Design review of a minibinder against a Paenibacillus durus Tox-MPTase4 domain-containing protein

The binder covered a broad surface of this Tox-MPTase4 domain-containing protein: exposed strand edges, an adjoining hydrophobic patch, and the surrounding loops and helices. All structures and binding effects here were predicted by computation, not measured.

Target sequence: MRVSGQVRLTPNGLRIMSIRDMKIYQREMSTIKTKVIFDKKGNILPENAAGGFDPETGVIVLRADASYLSAVHESYHLKQYNLLGKEEYLKLSKAEREEFVYNEIMKNKHLFNAAEIYEAQRYIFKVRNGAWPLSDWKGY

Starting binder: MEDDDDLLDSSSPNLTPEDRELIEELAERFLKKKSKNVPLSFEPAPGMSPEEYAKYVDEFEKDQ

Predicted starting complex, target first:
Amino acid sequence: MRVSGQVRLTPNGLRIMSIRDMKIYQREMSTIKTKVIFDKKGNILPENAAGGFDPETGVIVLRADASYLSAVHESYHLKQYNLLGKEEYLKLSKAEREEFVYNEIMKNKHLFNAAEIYEAQRYIFKVRNGAWPLSDWKGY
Amino acid sequence: MEDDDDLLDSSSPNLTPEDRELIEELAERFLKKKSKNVPLSFEPAPGMSPEEYAKYVDEFEKDQ
């Protein structure tokens, strides 16, 4: 993963993909036969969903202003799907799928800034505990 | 000439009929069915505070 020049950030510090970044991501997924759709019309994803992975088709959908973190998150769902195959993947709980993604992010921490790691930790906290951490939580 | 012609997005005039069908199928599972078995991820949209985001996700999950 390459970072150069000024990158737009969300208010909490997540890097936002440029159009060039989106094309690179789409091409990378294409090399492993995975289609990526960017939901510019807002007619695929629920409101404020950042992305999704569809195990029925193997397709990744991302919000039009997707962060790098969102794109990588969905690609790690795809990784698990490819490792297990559709049938075994569908037997996993939502929590088990999210734990796999978190573990992949943490194995690859050097690819993310501190805010991106913190957001991944907040999300897995929510998954594990059923509630968001308090606002002064420092992460794991 | 145009780099945007290569990017596959839901508003593209270059969608094949197959891609249009796929988009409709995805919308059925992600948006209309409020699918409990399809992984969705959530994060703040640009301009959304972390507090607004958390509230939105909680409200969305309550409707499940």

Each variant was built on the baseline, the best design so far, which changed only where stated. Substituted residues belong to the binder, and their contact partners to the target.

1. Leu22Glu, Tyr53His and Glu61Asn replaced residues that touched, respectively, the target's Ile37/Val59 patch, Trp132 and Lys126. With these substitutions, predicted association deteriorated sharply. No reliable binding geometry emerged; placing a charge against the hydrophobic patch may have contributed.

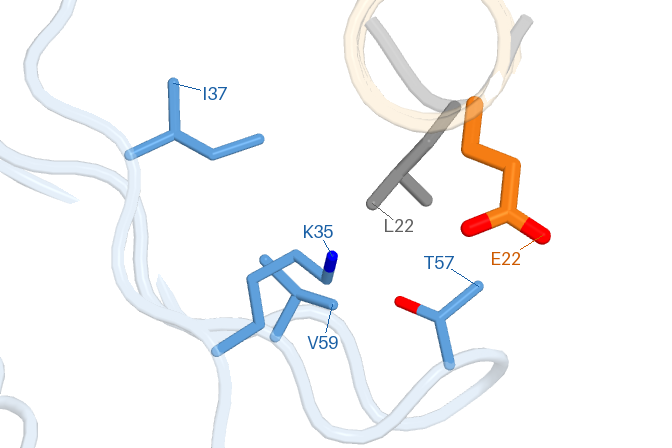
Leu22Glu overlaid on the earlier pose near target Ile37 and Val59, with the old side chain gray, the new orange and target residues blue. In every panel, a dashed line is a polar contact in that particular model; some don't hold up in repeat predictions, and the text doesn't count them.

2. Leu22Lys changed the same leucine, alongside Val38Phe, where valine grazed target Pro55, and Tyr56Phe, where tyrosine hydrogen-bonded to target Glu47's backbone. Summary of the prediction: a setback. Both phenylalanines made packing contacts, but the Glu47 bond disappeared and Lys22 scarcely reached the target, suggesting a cost from lost hydrophobic coverage.

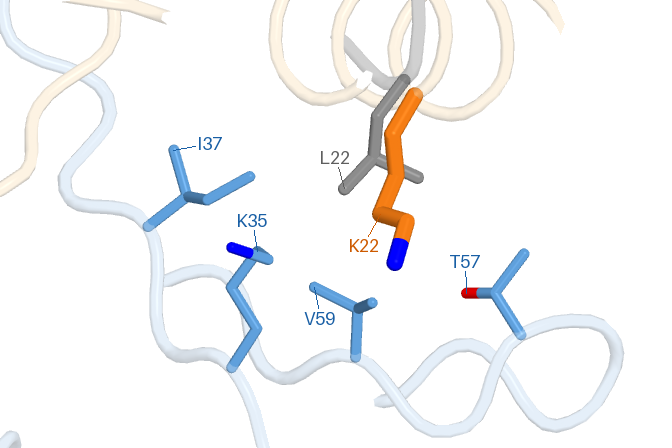
Leu22Lys beside target Lys35, Ile37, Thr57 and Val59.

3. Leu22Tyr and Tyr56His revisited those sites with Ser41Gln, whose serine bonded to target Ala50, Gly51 and Glu74. Against the baseline, this variant was predicted to bind more weakly. It could not be placed confidently, leaving the cause unclear.

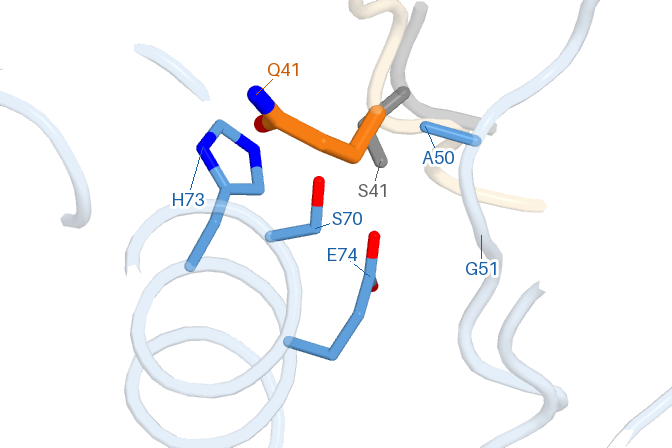
Ser41Gln beside target Ala50, Gly51 and Glu74.

4. Ser10Asp, Phe30Leu and Glu43Gln replaced a serine bonded to target Asp39, a ring lying across target Ile44 and Val61, and a glutamate paired with target Arg63. Modelled association improved greatly, and this became the baseline. Asp10 kept its backbone bonds despite the like charge nearby, Leu30 covered less surface, and Gln43 bonded to the backbone of target Asp65 and Ser67. Better polar or steric fit could have helped, but no substitution was isolated.

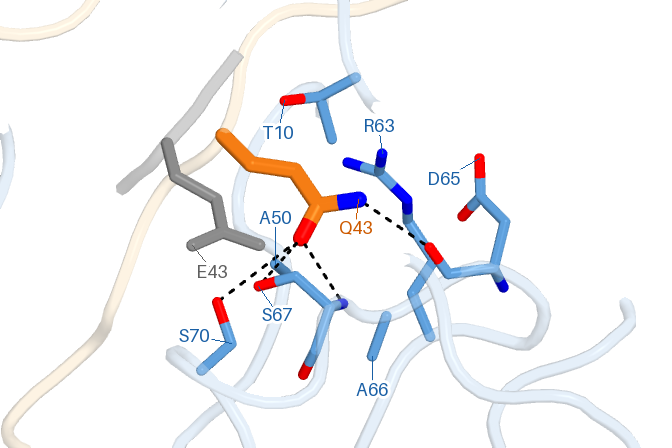
Glu43Gln beside target Arg63, Asp65 and Ser67.

5. Leu31Met, Pro39Ala and Gln43Thr altered contacts with target Asn43, Phe53/Pro55 and Asp65/Ser67, respectively. The computed result was a large setback. Met31 gained packing, but Ala39 lost packing against Phe53 and Pro55, and Thr43 lost the bonds to the target backbone. The shorter side chains probably filled their sites less well.

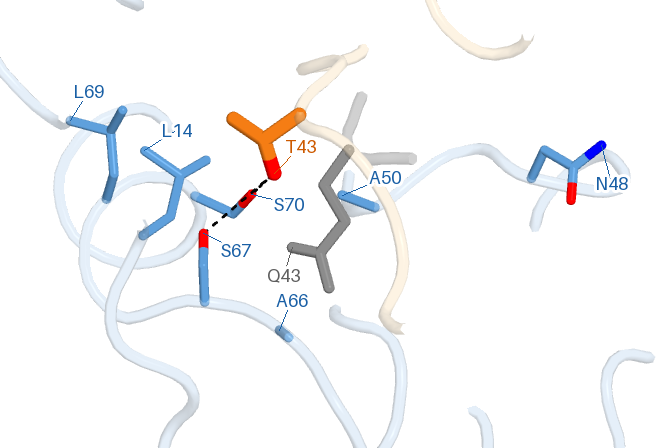
Gln43Thr beside target Leu14, Ser67 and Ser70.

6. Asp9Ser and Pro39Phe replaced residues resting on target Phe38/Lys40 and Phe53/Pro55/His77; Gly47Ala and Tyr53Phe changed marginal contacts. This variant was expected to bind far more weakly than the baseline. No dependable pose emerged, so crowding by binder Phe39 remained a conjecture.

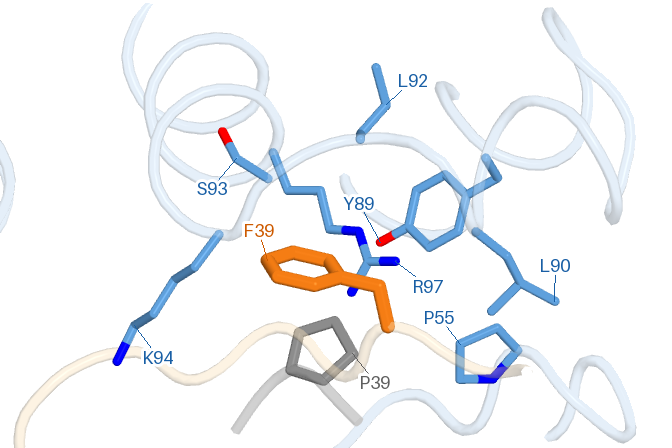
Pro39Phe overlaid on the earlier pose near target Pro55, Leu90 and Arg97.

7. Asp3Asn, Asp4Glu, Gln43Asn and Asp58Ala altered contacts with target Lys23, Ile19, Asp65/Ser67 and Lys126/Trp132, respectively. With them, predicted association deteriorated badly. Positions 3, 4 and 58 disengaged, and binder Asn43 kept only a bond to target Ser70. Several polar losses likely added up.

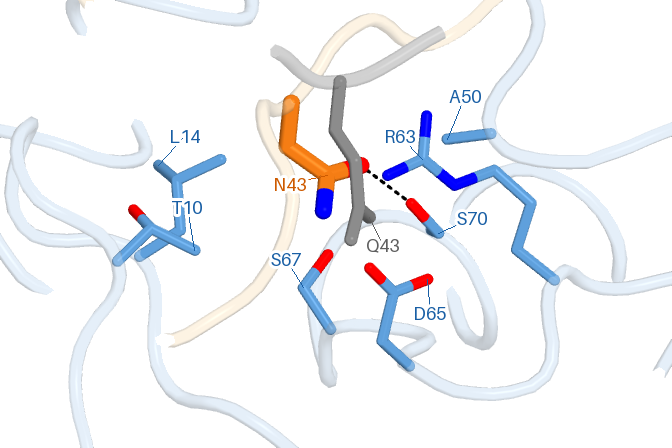
Gln43Asn beside target Asp65, Ser67 and Ser70.

8. Asp19Asn, Asn37Asp and Pro39Ser changed residues that engaged target Lys35, Arg97 and Phe53/Pro55/His77. The prediction was an improvement, and all were carried forward. Asn19 hydrogen-bonded to Lys35, Asp37 formed a salt bridge with Arg97, and Ser39 added bonds to target Glu74 and the Phe53 backbone. A small hydroxyl plausibly suited this polar strand edge, although its share of the gain was unknown.

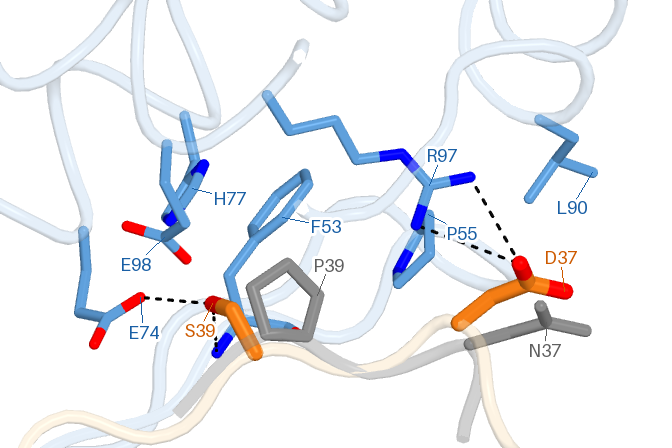
Pro39Ser and Asn37Asp beside target Phe53, Glu74 and Arg97.

9. Asp10Glu, Val38Ser, Ser39Asn and Tyr56His replaced residues that bonded to target Phe38, grazed Asp54, bonded to Phe53/Glu74 and touched Asn48, respectively. Relative to the baseline, modelled binding was much weaker. Despite new hydrogen bonds from Ser38, Asn39 and His56, Glu10 lost its backbone pairing and Asn39 lacked the Glu74 bond. Bond placement apparently mattered more than new partners.

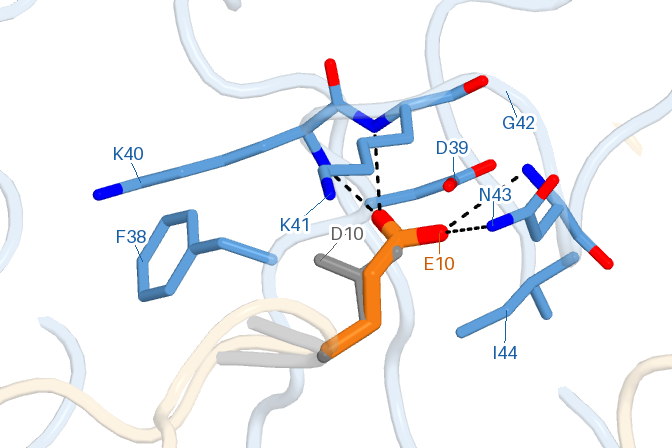
Asp10Glu beside target Phe38, Asp39 and Lys41.

10. Leu30Phe, Phe42Leu, Tyr56Pro and Asp58Tyr altered contacts with target Ile44/Val61, Asn48/Ala49, Asn48 and Lys126/Trp132. With this set, computed association fell steeply. Phe30 regained broad packing and Leu42 reached Trp132, but Pro56 disengaged and Tyr58 lost the aspartate's bonds. Proline may also have disturbed the binder's second helix.

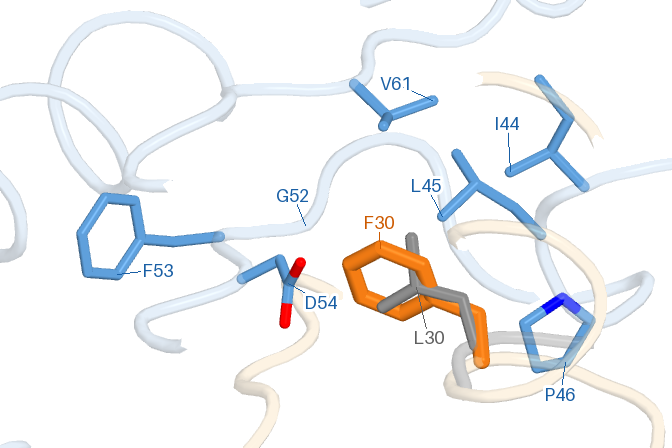
Leu30Phe beside target Ile44, Phe53 and Val61.

11. Ser11Ala, Glu25Lys, Gln43Glu and Ala54Asn changed residues that touched target Lys41, grazed Thr57, bonded to Asp65/Ser67 and rested on Trp132. In summary, a predicted improvement, and the new baseline. Ala11 kept its contact, Lys25 settled against Thr57, Glu43 recovered the target Arg63 salt bridge, and Asn54 bonded to target Arg122. Engaging these arginines may have helped, though opposite swaps at position 43 had now both accompanied gains.

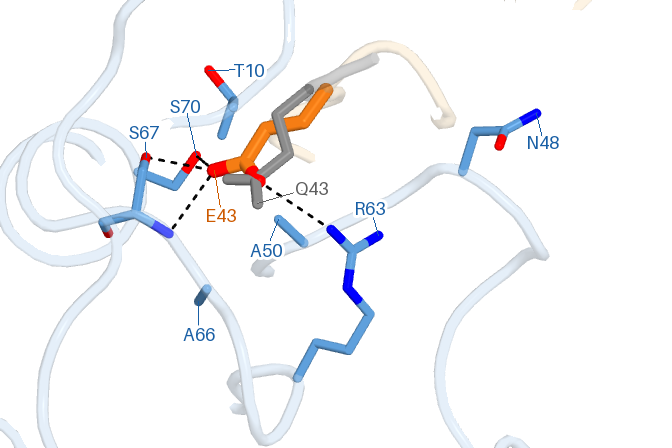
Gln43Glu beside target Arg63, Ser67 and Ser70.

12. Ser41Ile removed a hydroxyl bonded to target Glu74, while Pro44Ile and Ala45Pro changed residues near target Pro11. Variant and baseline were predicted to bind about equally. Binder Ile44 and Pro45 touched target Asn12 and Asn48, respectively. Ile41 retained strand pairing and added packing against target His73 and Tyr123, perhaps offsetting the Glu74 bonds lost at positions 39 and 41.

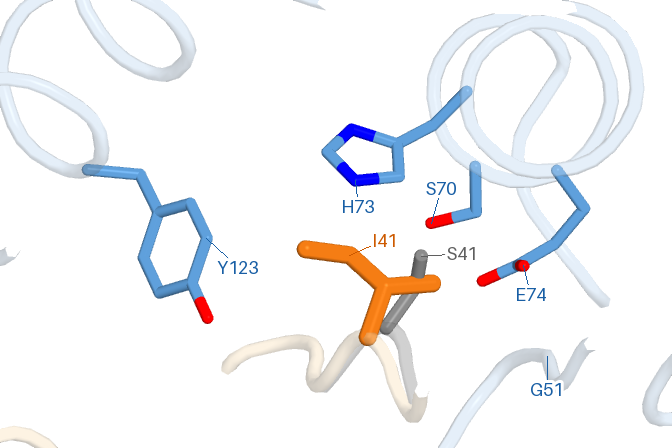
Ser41Ile beside target His73, Glu74 and Tyr123.

13. Leu7Trp, Leu26Lys, Ala27Asn and Leu40Ile replaced residues that covered target Met22/Phe38, covered Val59/Val61, grazed Ile44 and touched Pro46. With these, modelled association worsened greatly. Ile40 held its contact and Asn27 reached Val61, but Trp7 and Lys26 left their hydrophobic partners, and binder Leu8 lost its backbone pairing. Losing those leucine anchors was a plausible cause.

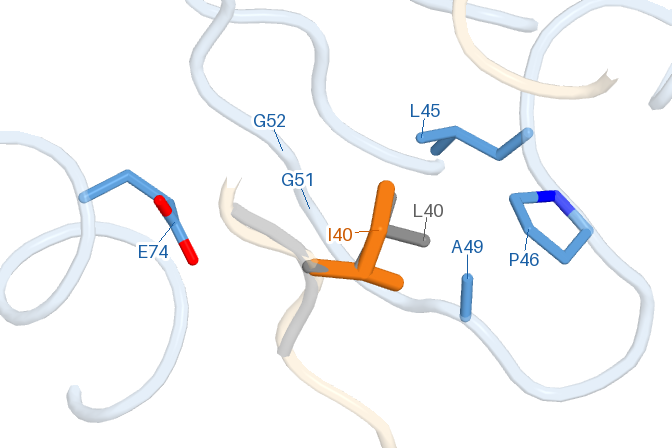
Leu40Ile beside target Pro46 and Ala49.

14. Arg29Ser, Leu40Ile and Ser41Ile changed residues that salt-bridged target Asp54, touched Pro46 and bonded to Glu74. The predicted change was neutral. Ser29 nearly lost contact, Ile40 stayed on Pro46, and Ile41 packed as before. That packing, or binder Asp37's restored bridge to target Arg97, may have compensated.

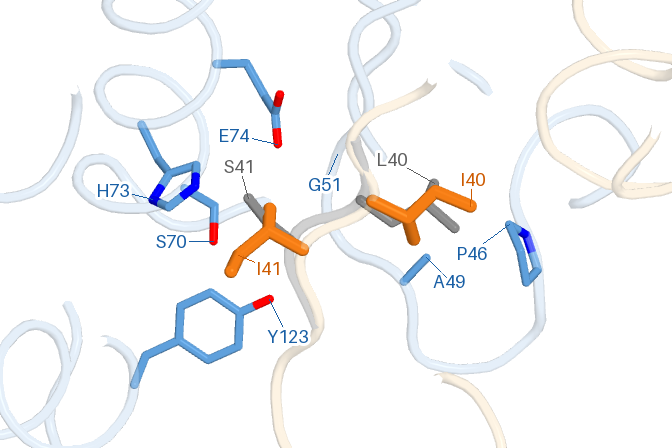
Ser41Ile and Leu40Ile beside target Pro46, His73 and Tyr123.

15. Asp3Ser, at a residue whose backbone bonded to target Lys23, joined Ser41Ile and Ala45Pro, near target Glu74 and Asn48. The variant was expected to bind more weakly than the baseline. Ile41 and Pro45 packed as in variant 12, but Ser3 disengaged and binder Leu7 lost packing, suggesting a loosened N-terminal segment.

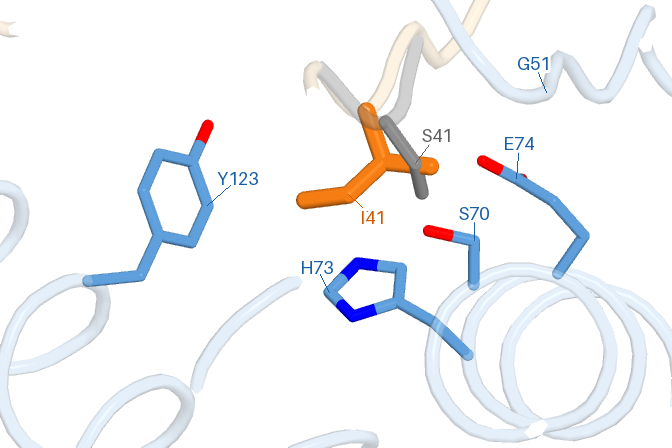
Ser41Ile beside target Gly51, Ser70 and His73.

16. Ser41Ile, Glu43Gly and Asn54Asp replaced side chains bonded to target Glu74, Arg63/Ser67/Ser70 and Arg122. With them, predicted association deteriorated sharply. Ile41 packed much as before and binder Asp54 salt-bridged Arg122, but Gly43 made only a backbone bond to Arg63. Losing the glutamate's network was the likeliest explanation, though it was not tested alone.

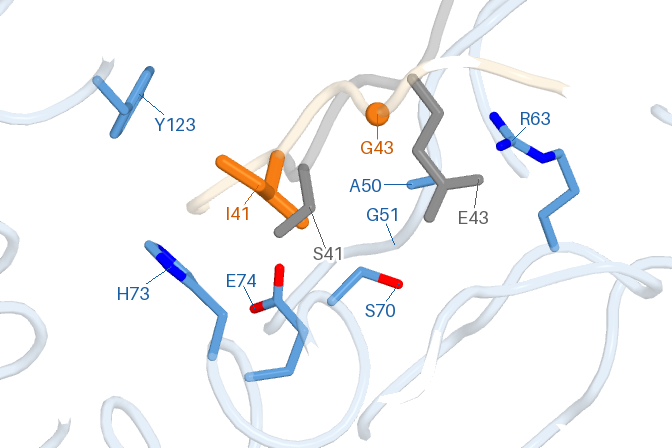
Ser41Ile and Glu43Gly beside target Arg63, Ser70 and Glu74.

Variant 11 was the best design overall, with far better predicted binding than the start. It carried Ser10Asp, Ser11Ala, Asp19Asn, Glu25Lys, Phe30Leu, Asn37Asp, Pro39Ser and Ala54Asn, with position 43 back at glutamate.

Final binder: MEDDDDLLDDASPNLTPENRELIEKLAERLLKKKSKDVSLSFEPAPGMSPEEYNKYVDEFEKDQ

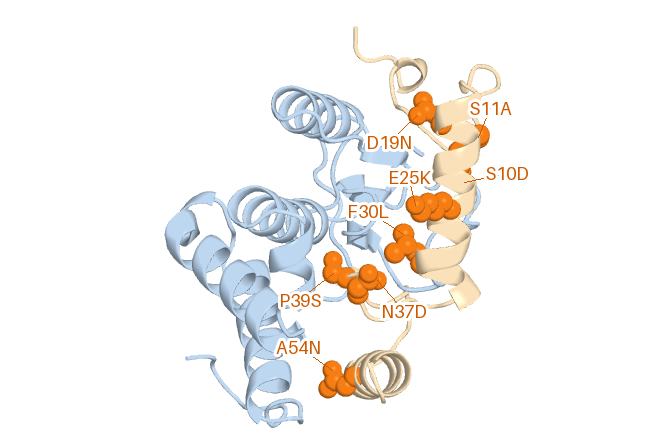
The final complex, with the target pale blue, the binder pale orange and side chains that differ from the start as orange spheres.

Because substitutions came in groups, preferences at single positions remained inferences. The predictions favored backbone pairing from binder positions 8 and 10 to target Phe38, and from positions 39 and 41 to the target's Ala50–Phe53 strand. They favored leucines at binder positions 7, 22, 26 and 30 over hydrophobic surface, serine at 39, and glutamate or glutamine at 43, long enough to bond around target Ser67. The best model also placed binder Asp37 near target Arg97, and binder Asn54, Asp58 and Glu61 against target Arg122, Lys126 and Trp132.

Isoleucine at binder positions 40 and 41 and serine at 29 appeared tolerable, without predicted gain. The predictions disfavored variants with charges at 22 or 26, shorter side chains at 43, alanine, asparagine or phenylalanine at 39, proline in the second helix, or loss of the aspartates at 3, 10 or 58.